A lone arginine stands out among the largely uncharged strand residues that form the binding site on the target, a DUF433 domain-containing protein from Enterobacterales. All structures and binding effects described here were predicted by computation, and none was measured experimentally.

Target sequence: MTPINKNIGEYDFTAEKRAGIITGTISGEFPDSDASLPLLPFSGTFVAPSVEEAINDITRQFPDIEPAIIDLLRDEMLRAGY

Starting binder sequence: SKELKEEIKFVKDMFGRAYSDFAKKRREYLKSPEEIKKLDEEVDKKADEEIDKGIKVLEEKFN

Predicted structure:
């Protein structure tokens, strides 16, 4: 299926569905627990059998990602036919 | 199986690049060789853990 490699909001999102499995990455920057410090880079990876399980994994790893961005990530995967 | 091995290679390649790129970005915030060595060890461990999790998902799919 068509690979995804896009900036969505402030995040870099990649995904590719192969053999019924969605594999991908998400990266960006979050403030640490002390908001006076600079933003720190993060990166997360996932391997999931469905769009919703990929989204659940991303949300579990990074609960600070805004719901509107989560909706855009889901929409990109659905639009790609995942 | 050949198909499973191909998918495992794909996960290893993607995750290896992702965590290598992440480590490069994080190093910009560090000054000492000791901090950099500790970061690299932690990132390598994280990458291995995520690859192992991905392999288990693939194995369940392929049986």
């Amino acid at each position: 299926m068509t690979p995804i490699n896009k900036n969505i909001g402030e995040y870099d999102f990649t995904a590719e569905k192969r053999a019924g499995i969605i594999t991908g990455t998400i990266s960006g920057e979050f403030p640490d627990s002390d908001a006076s410090l600079p933003l720190l880079p993060f990166s997360g990876t996932f391997v999931a059998p469905s769009v919703e399980e990929a989204i659940n994994d991303i949300t579990r790893q990074f609960p600070d990602i805004e719901p509107a961005i989560i909706d855009l990530l889901r929409d990109e995967m659905l639009r790609a036919g995942y | 199986s050949k198909e499973l091995k191909e998918e495992i290679k794909f996960v290893k390649d993607m995750f290896g690049r992702a965590y290598s790129d992440f480590a490069k970005k994080r190093r910009e915030y560090l000054k000492s060789p000791e901090e950099i060595k500790k970061l690299d060890e932690e990132v390598d461990k994280k990458a291995d853990e995520e690859i192992d999790k991905g392999i288990k998902v693939l194995e369940e799919k392929f049986n």

The 63-residue minibinder laid its first helix across these strands, from that arginine, target Arg18, past target Thr45 to target Pro41. Its second helix met target Thr45, Val47, Ile21 and Ala19. Each candidate was made from the best design so far and compared with it.

## Candidate 1: Phe10→Glu and Lys61→Leu

Together, Phe10→Glu and Lys61→Leu made predicted affinity fall sharply. Binder Phe10 had rested against target Glu16, Arg18 and Thr23; the glutamate traded this packing for a salt bridge to Arg18 and put a negative charge beside Glu16. The new leucine kept contact with target Ile21 and reached Pro49, but the pose shifted and binder Tyr19 lost its hydrogen bond to target Thr45. Lost packing and charge repulsion were plausible causes, although neither mutation was tested alone.

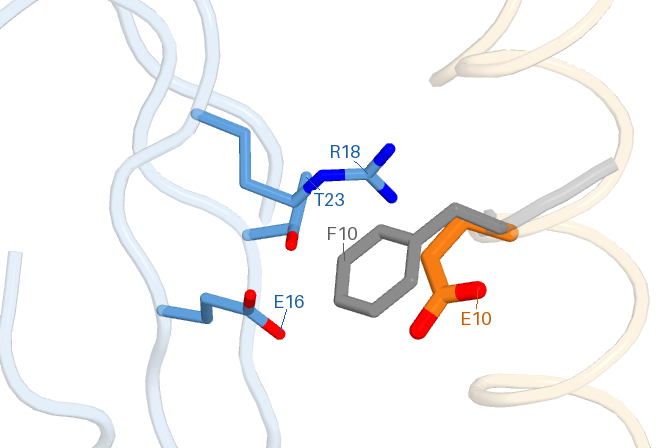
Phe10→Glu beside target Glu16, Arg18 and Thr23, with the old side chain gray, the new one orange and target residues blue. In every panel, a dashed line is a polar contact in that particular model; the description keeps to bonds found in a majority of the models.

## Candidate 2: Glu50→Gln

Glu50→Gln, in the second helix, was computed to be unfavorable. The glutamate had hydrogen-bonded to target Thr45, and the glutamine did so too while also bonding to its backbone. Binder Lys53 gained a salt bridge to target Asp57. These apparent gains left the decline unexplained.

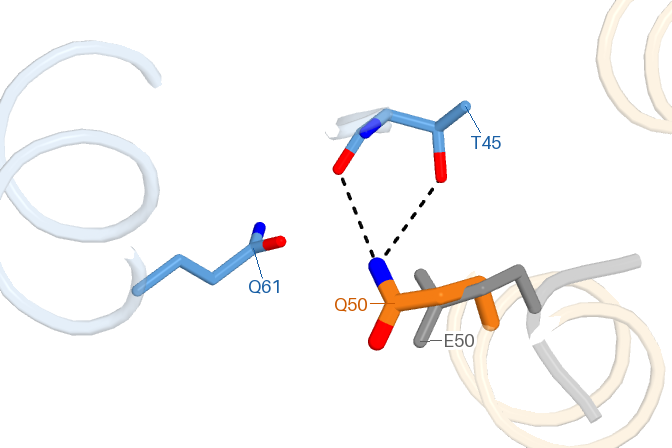
Glu50→Gln with target Thr45 and Gln61.

## Candidate 3: Glu7→Lys and Phe10→Tyr

With Glu7→Lys and Phe10→Tyr, predicted affinity fell steeply. The binder adopted a different pose: position 7 left its salt bridge with target Arg18 to pair with Asp32 and touch Leu37, while the ring at position 10 moved to target Leu40. Reversing a charge that faced arginine may have disfavored the original arrangement, but this candidate could not separate the two mutations.

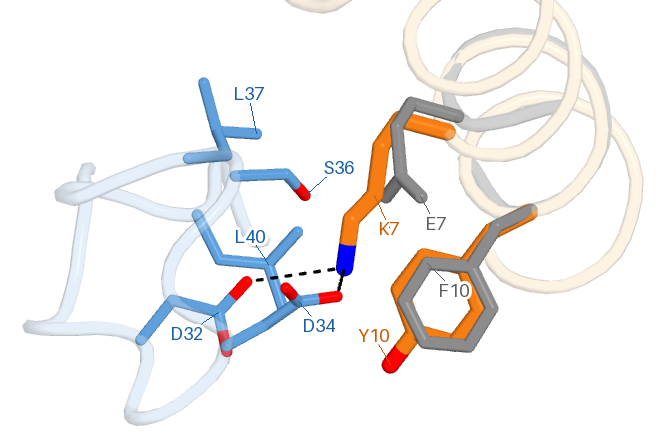
Glu7→Lys and Phe10→Tyr near target Asp32, Leu37 and Leu40, with the old binder laid onto the new pose.

## Candidate 4: Phe22→Trp

Phe22→Trp lowered predicted affinity. Like the phenylalanine, the tryptophan lay against target Pro41, Phe42 and Ser43, and it added a hydrogen bond to the Pro41 backbone. The larger ring may have fitted this stretch of strand less comfortably, though the contacts showed no clear penalty.

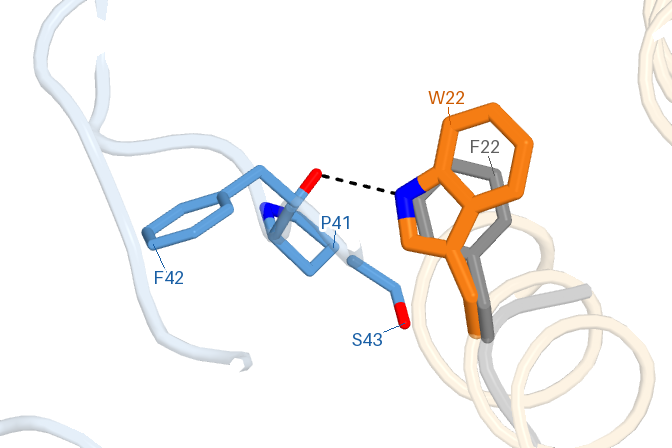
Phe22→Trp beside target Pro41, Phe42 and Ser43.

## Candidate 5: Glu7→Asn and Phe22→Asp

The combination of Glu7→Asn and Phe22→Asp was computed to be unfavorable. The neutral asparagine only grazed target Arg18, giving up the salt bridge. The aspartate hydrogen-bonded to target Ser43 and the backbone of Phe42, but no longer covered Pro41. Binder Tyr29 also lost its hold on target Leu39 and Pro41. The new polar bonds apparently failed to offset these combined losses.

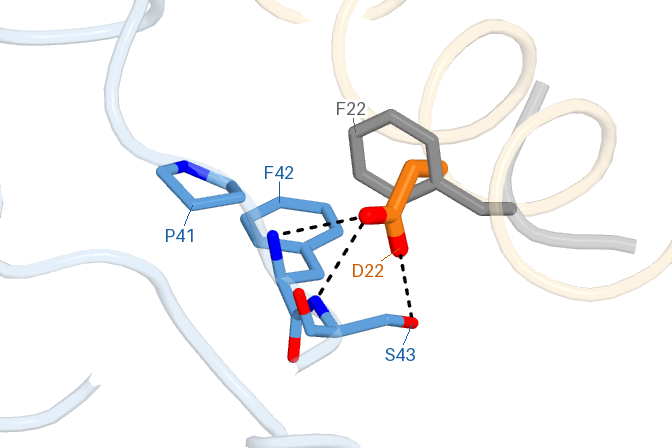
Phe22→Asp with target Pro41, Phe42 and Ser43.

## Candidate 6: Phe10→Tyr

When Phe10→Tyr was made alone, predicted affinity fell. The ring stayed on target Arg18 and Thr23, but a hydrogen bond replaced its packing against Glu16. Binder Tyr19 gained a bond to the backbone of target Thr45, whereas binder Glu50 lost its bond to that residue and binder Met14 left target Thr25. Accommodating the hydroxyl seemed to disturb other contacts. The milder decline suggested that Glu7→Lys had contributed to the result of candidate 3.

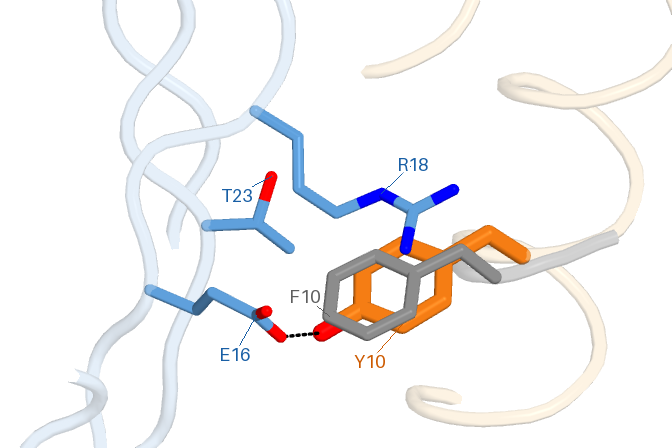
Phe10→Tyr next to target Glu16, Arg18 and Thr23.

## Candidate 7: Glu6→Ala

Glu6→Ala left predicted affinity essentially unchanged and was not carried forward. Both side chains merely brushed target Arg18, so this position on the first helix probably contributed little to the interface.

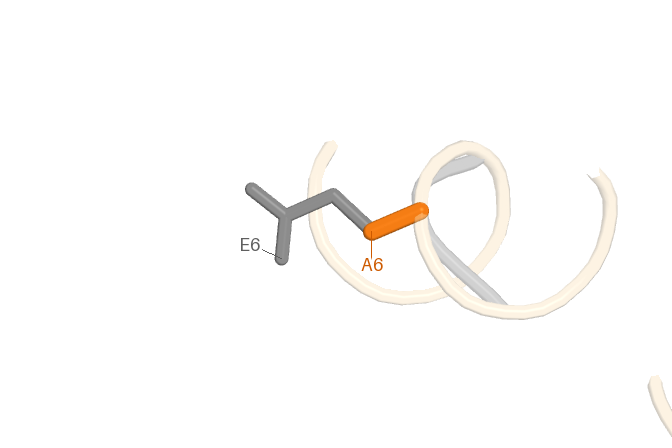
Glu6→Ala, with no target residue close enough to be drawn.

## Candidate 8: Phe15→Leu and Val57→Pro

Pairing Phe15→Leu with Val57→Pro was computed to be strongly unfavorable. Binder Phe15 had contacted target Thr23, Thr45, Phe46 and Val47, and binder Val57 had also leaned on Val47. The mutant could not be placed reliably on the target. Leucine offers less surface than phenylalanine and proline tends to break helices, so either could have been responsible.

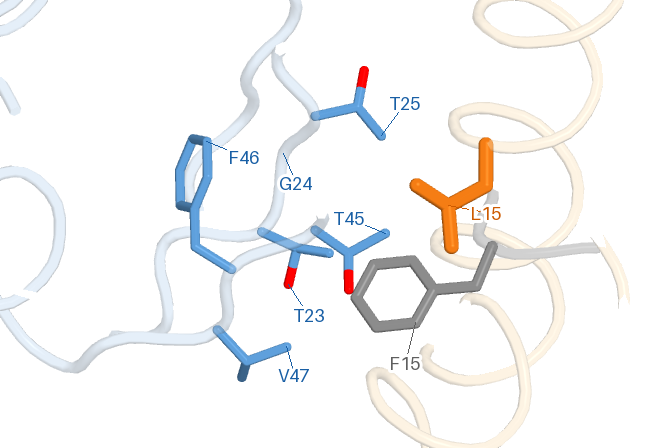
Phe15→Leu among target Thr23, Thr45, Phe46 and Val47.

## Candidate 9: Glu7→Ala

Glu7→Ala caused a large fall in predicted affinity. The glutamate had lain against target Arg18 and paired with its charge, whereas alanine made no lasting contact. Farther along the helix, binder Lys25 left target Pro41 for salt bridges with target Asp12 and Glu29, and binder Tyr29 lost its bond to the target Leu39 backbone. The Arg18 pairing probably helped position the helix, although it was unclear why candidate 5, which also lacked it, suffered less.

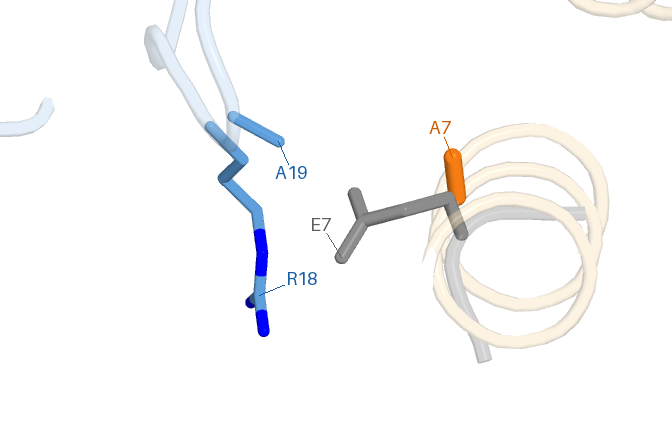
Glu7→Ala beside target Arg18 and Ala19.

## Candidate 10: Phe22→Leu

With Phe22→Leu, predicted affinity rose, and this candidate became the best design so far. Leucine covered target Pro41, Phe42 and Ser43, as the ring had. Binder Tyr19 gained a hydrogen bond to the target Thr45 backbone, binder Lys46 gained one to target Gln61, and binder Tyr29 switched its bond from the target Leu39 backbone to target Glu29. A smaller hydrophobic side chain may have let the helix settle better against the strand.

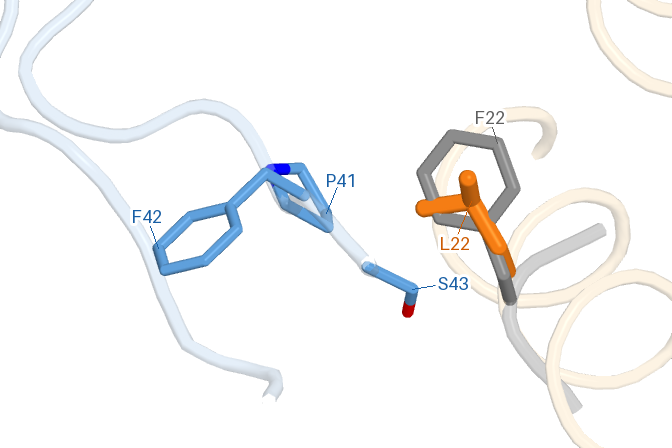
Phe22→Leu next to target Pro41, Phe42 and Ser43.

## Candidate 11: Phe15→Leu

Phe15→Leu, made in the design now carrying Leu22, sent predicted affinity down sharply. Without the ring that had spanned target Thr23, Thr45, Phe46 and Val47, no dependable binding arrangement emerged. The mutation was thus damaging even without the proline of candidate 8, suggesting that this patch needed a broad aromatic side chain.

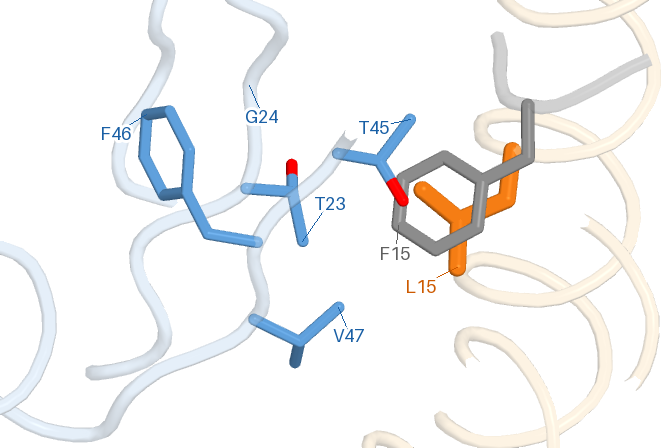
Phe15→Leu with target Thr23, Gly24, Thr45, Phe46 and Val47.

## Candidate 12: Tyr19→Leu

Tyr19→Leu was computed to be highly unfavorable. The tyrosine had lain over target Ser43 and Thr45, hydrogen-bonding to both the side chain and backbone of the threonine. Leucine scarcely reached Ser43, and binder Lys46 lost its bond to target Gln61. This hydroxyl-bearing surface appeared to reward the reach and polar tip of tyrosine, both of which leucine lacks.

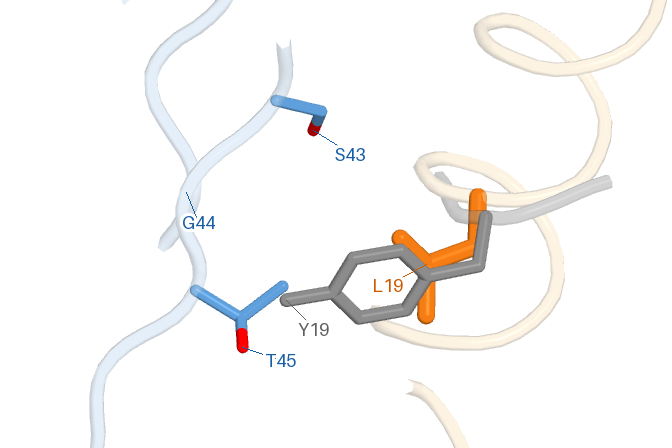
Tyr19→Leu beside target Ser43, Gly44 and Thr45.

## Candidate 13: Arg26→Tyr

After Arg26→Tyr, predicted affinity fell. Both residues touched target Pro41 and hydrogen-bonded to its backbone, so the local contacts offered no explanation. The cost may have arisen elsewhere: the hydrogen bonds that binder Tyr19, Tyr29 and Lys46 had gained in candidate 10 disappeared, and Tyr29 returned to the target Leu39 backbone.

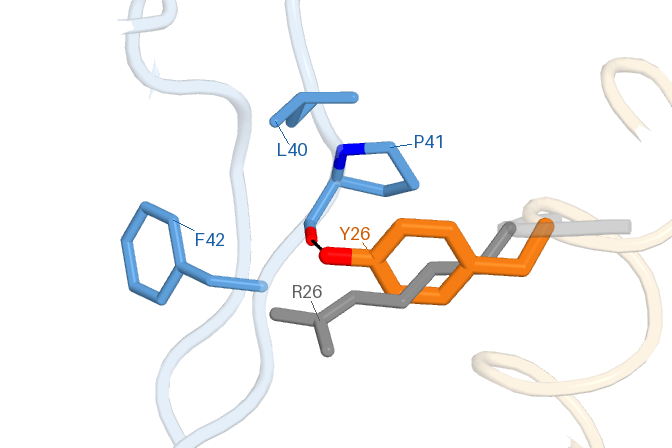
Arg26→Tyr with target Leu40, Pro41 and Phe42.

## Candidate 14: Val57→Leu

Val57→Leu produced a steep drop in predicted affinity. Valine had touched only target Val47, while leucine extended to Ile21 and Ala48 as well. The wider contact did not account for the result; the longer side chain may have crowded the space between the second helix and the target.

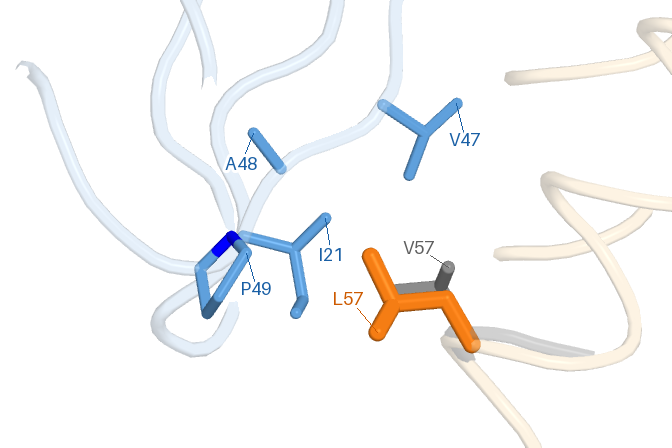
Val57→Leu among target Ile21, Val47, Ala48 and Pro49.

## Candidate 15: Leu22→Thr

The mutation Leu22→Thr was computed to be very unfavorable. Threonine stayed on target Pro41 and hydrogen-bonded to Ser43, but gave up the packing of leucine against Phe42 and Ser43. Binder Ala18 gained contacts with target Thr25 and Ser43, while binder Tyr19 lost its bond to the target Thr45 backbone. A polar bond seemed a poor substitute for hydrophobic coverage here.

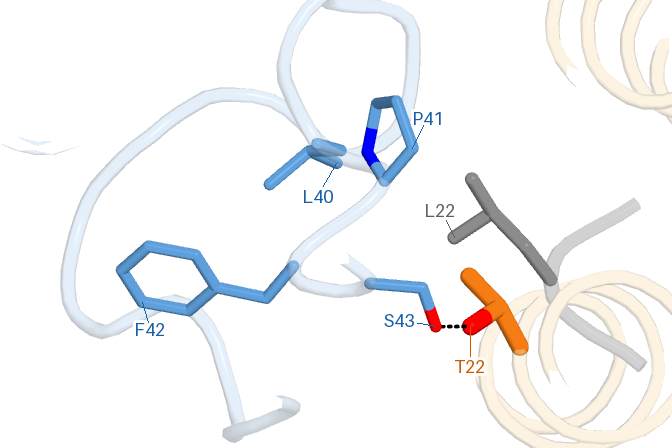
Leu22→Thr near target Leu40, Pro41, Phe42 and Ser43.

## Candidate 16: Glu35→Asp and Lys61→His

Together, Glu35→Asp and Lys61→His raised predicted affinity, and both joined Leu22 in the best design so far. Binder position 35 made no persistent target contact before or after. At position 61, lysine had rested on target Ile21; histidine kept that contact, added Gly20 and hydrogen-bonded to the Ala19 backbone. A compact polar ring plausibly suited this loop, but neither mutation was isolated. Binder Arg26 also reached target Leu40. The hydrogen bonds lost in candidate 13 were lost here too, making them an unlikely sole cause of that decline.

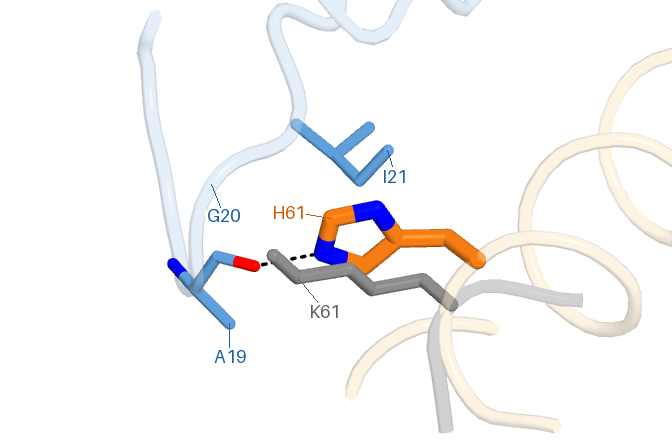
Lys61→His beside target Ala19, Gly20 and Ile21.

## Candidate 17: Leu22→Ile

With Leu22→Ile, predicted affinity fell sharply. Both isomers contacted target Pro41, Phe42 and Ser43, and the loss of packing between binder Arg26 and target Leu40 hardly explained so large an effect. Isoleucine, like threonine, branches at the β-carbon, a shape that is less comfortable in helices and may have fitted poorly here.

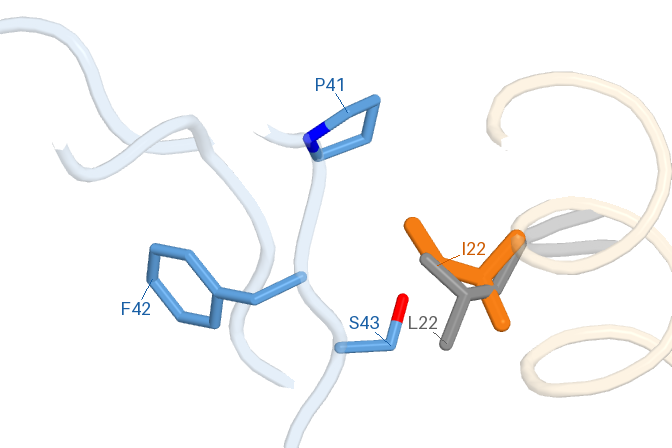
Leu22→Ile with target Pro41, Phe42 and Ser43.

## Candidate 18: Phe15→Tyr

Phe15→Tyr was computed to be strongly unfavorable. The ring remained on target Thr45, Phe46 and Val47 and gained a hydrogen bond to the Val47 backbone, but it left Thr23. Despite new hydrogen bonds elsewhere, binder Met14 lost its packing against target Thr23 and Thr25, as did binder Glu7 against target Arg18. Making room for the hydroxyl may have eased the helix away from these strands.

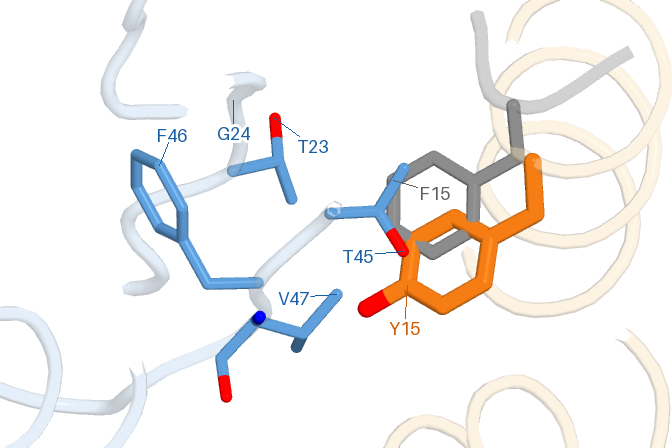
Phe15→Tyr among target Thr23, Thr45, Phe46 and Val47.

## The final design and the preferences of the target

Candidate 16 was the best design overall. It carried Phe22→Leu, Glu35→Asp and Lys61→His, its interface was modelled with confidence, and its predicted affinity was far above that of the start.

Final binder sequence: SKELKEEIKFVKDMFGRAYSDLAKKRREYLKSPEDIKKLDEEVDKKADEEIDKGIKVLEEHFN

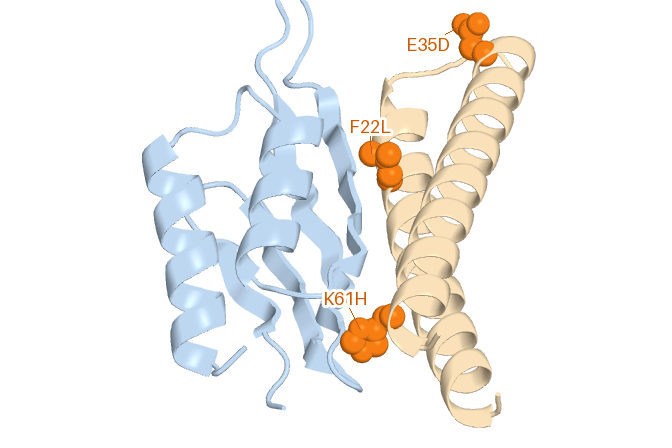
The final complex, with the target pale blue, the binder pale orange and the side chains that differ from the start as orange spheres.

The predictions favored an interface carried mainly by the first helix of the binder. They called for glutamate at position 7 to pair with target Arg18, phenylalanine at 10 over target Glu16, Arg18 and Thr23, and another phenylalanine at 15 bridging target Thr23 and the strand from Thr45 to Val47. Tyrosine was preferred at 19, where it bonded to target Thr45, leucine at 22 against target Pro41 to Ser43, and arginine at 26 beside target Pro41. On the second helix, they favored glutamate at 50 facing target Thr45, a small valine at 57 on target Val47 and, in the company of binder Asp35, histidine at 61 against the target loop at Ala19 and Gly20.

The changes predicted to be worth avoiding were removing the acid at binder position 7, adding hydroxyls to the rings at 10 and 15, replacing the rings at 15 and 19 with leucine, enlarging 57, and placing a bulky, polar or β-branched residue at 22. Added hydrogen bonds often accompanied lower predicted affinity, so on this surface the predictions appeared to favor a close fit of side-chain shape over extra polar contacts.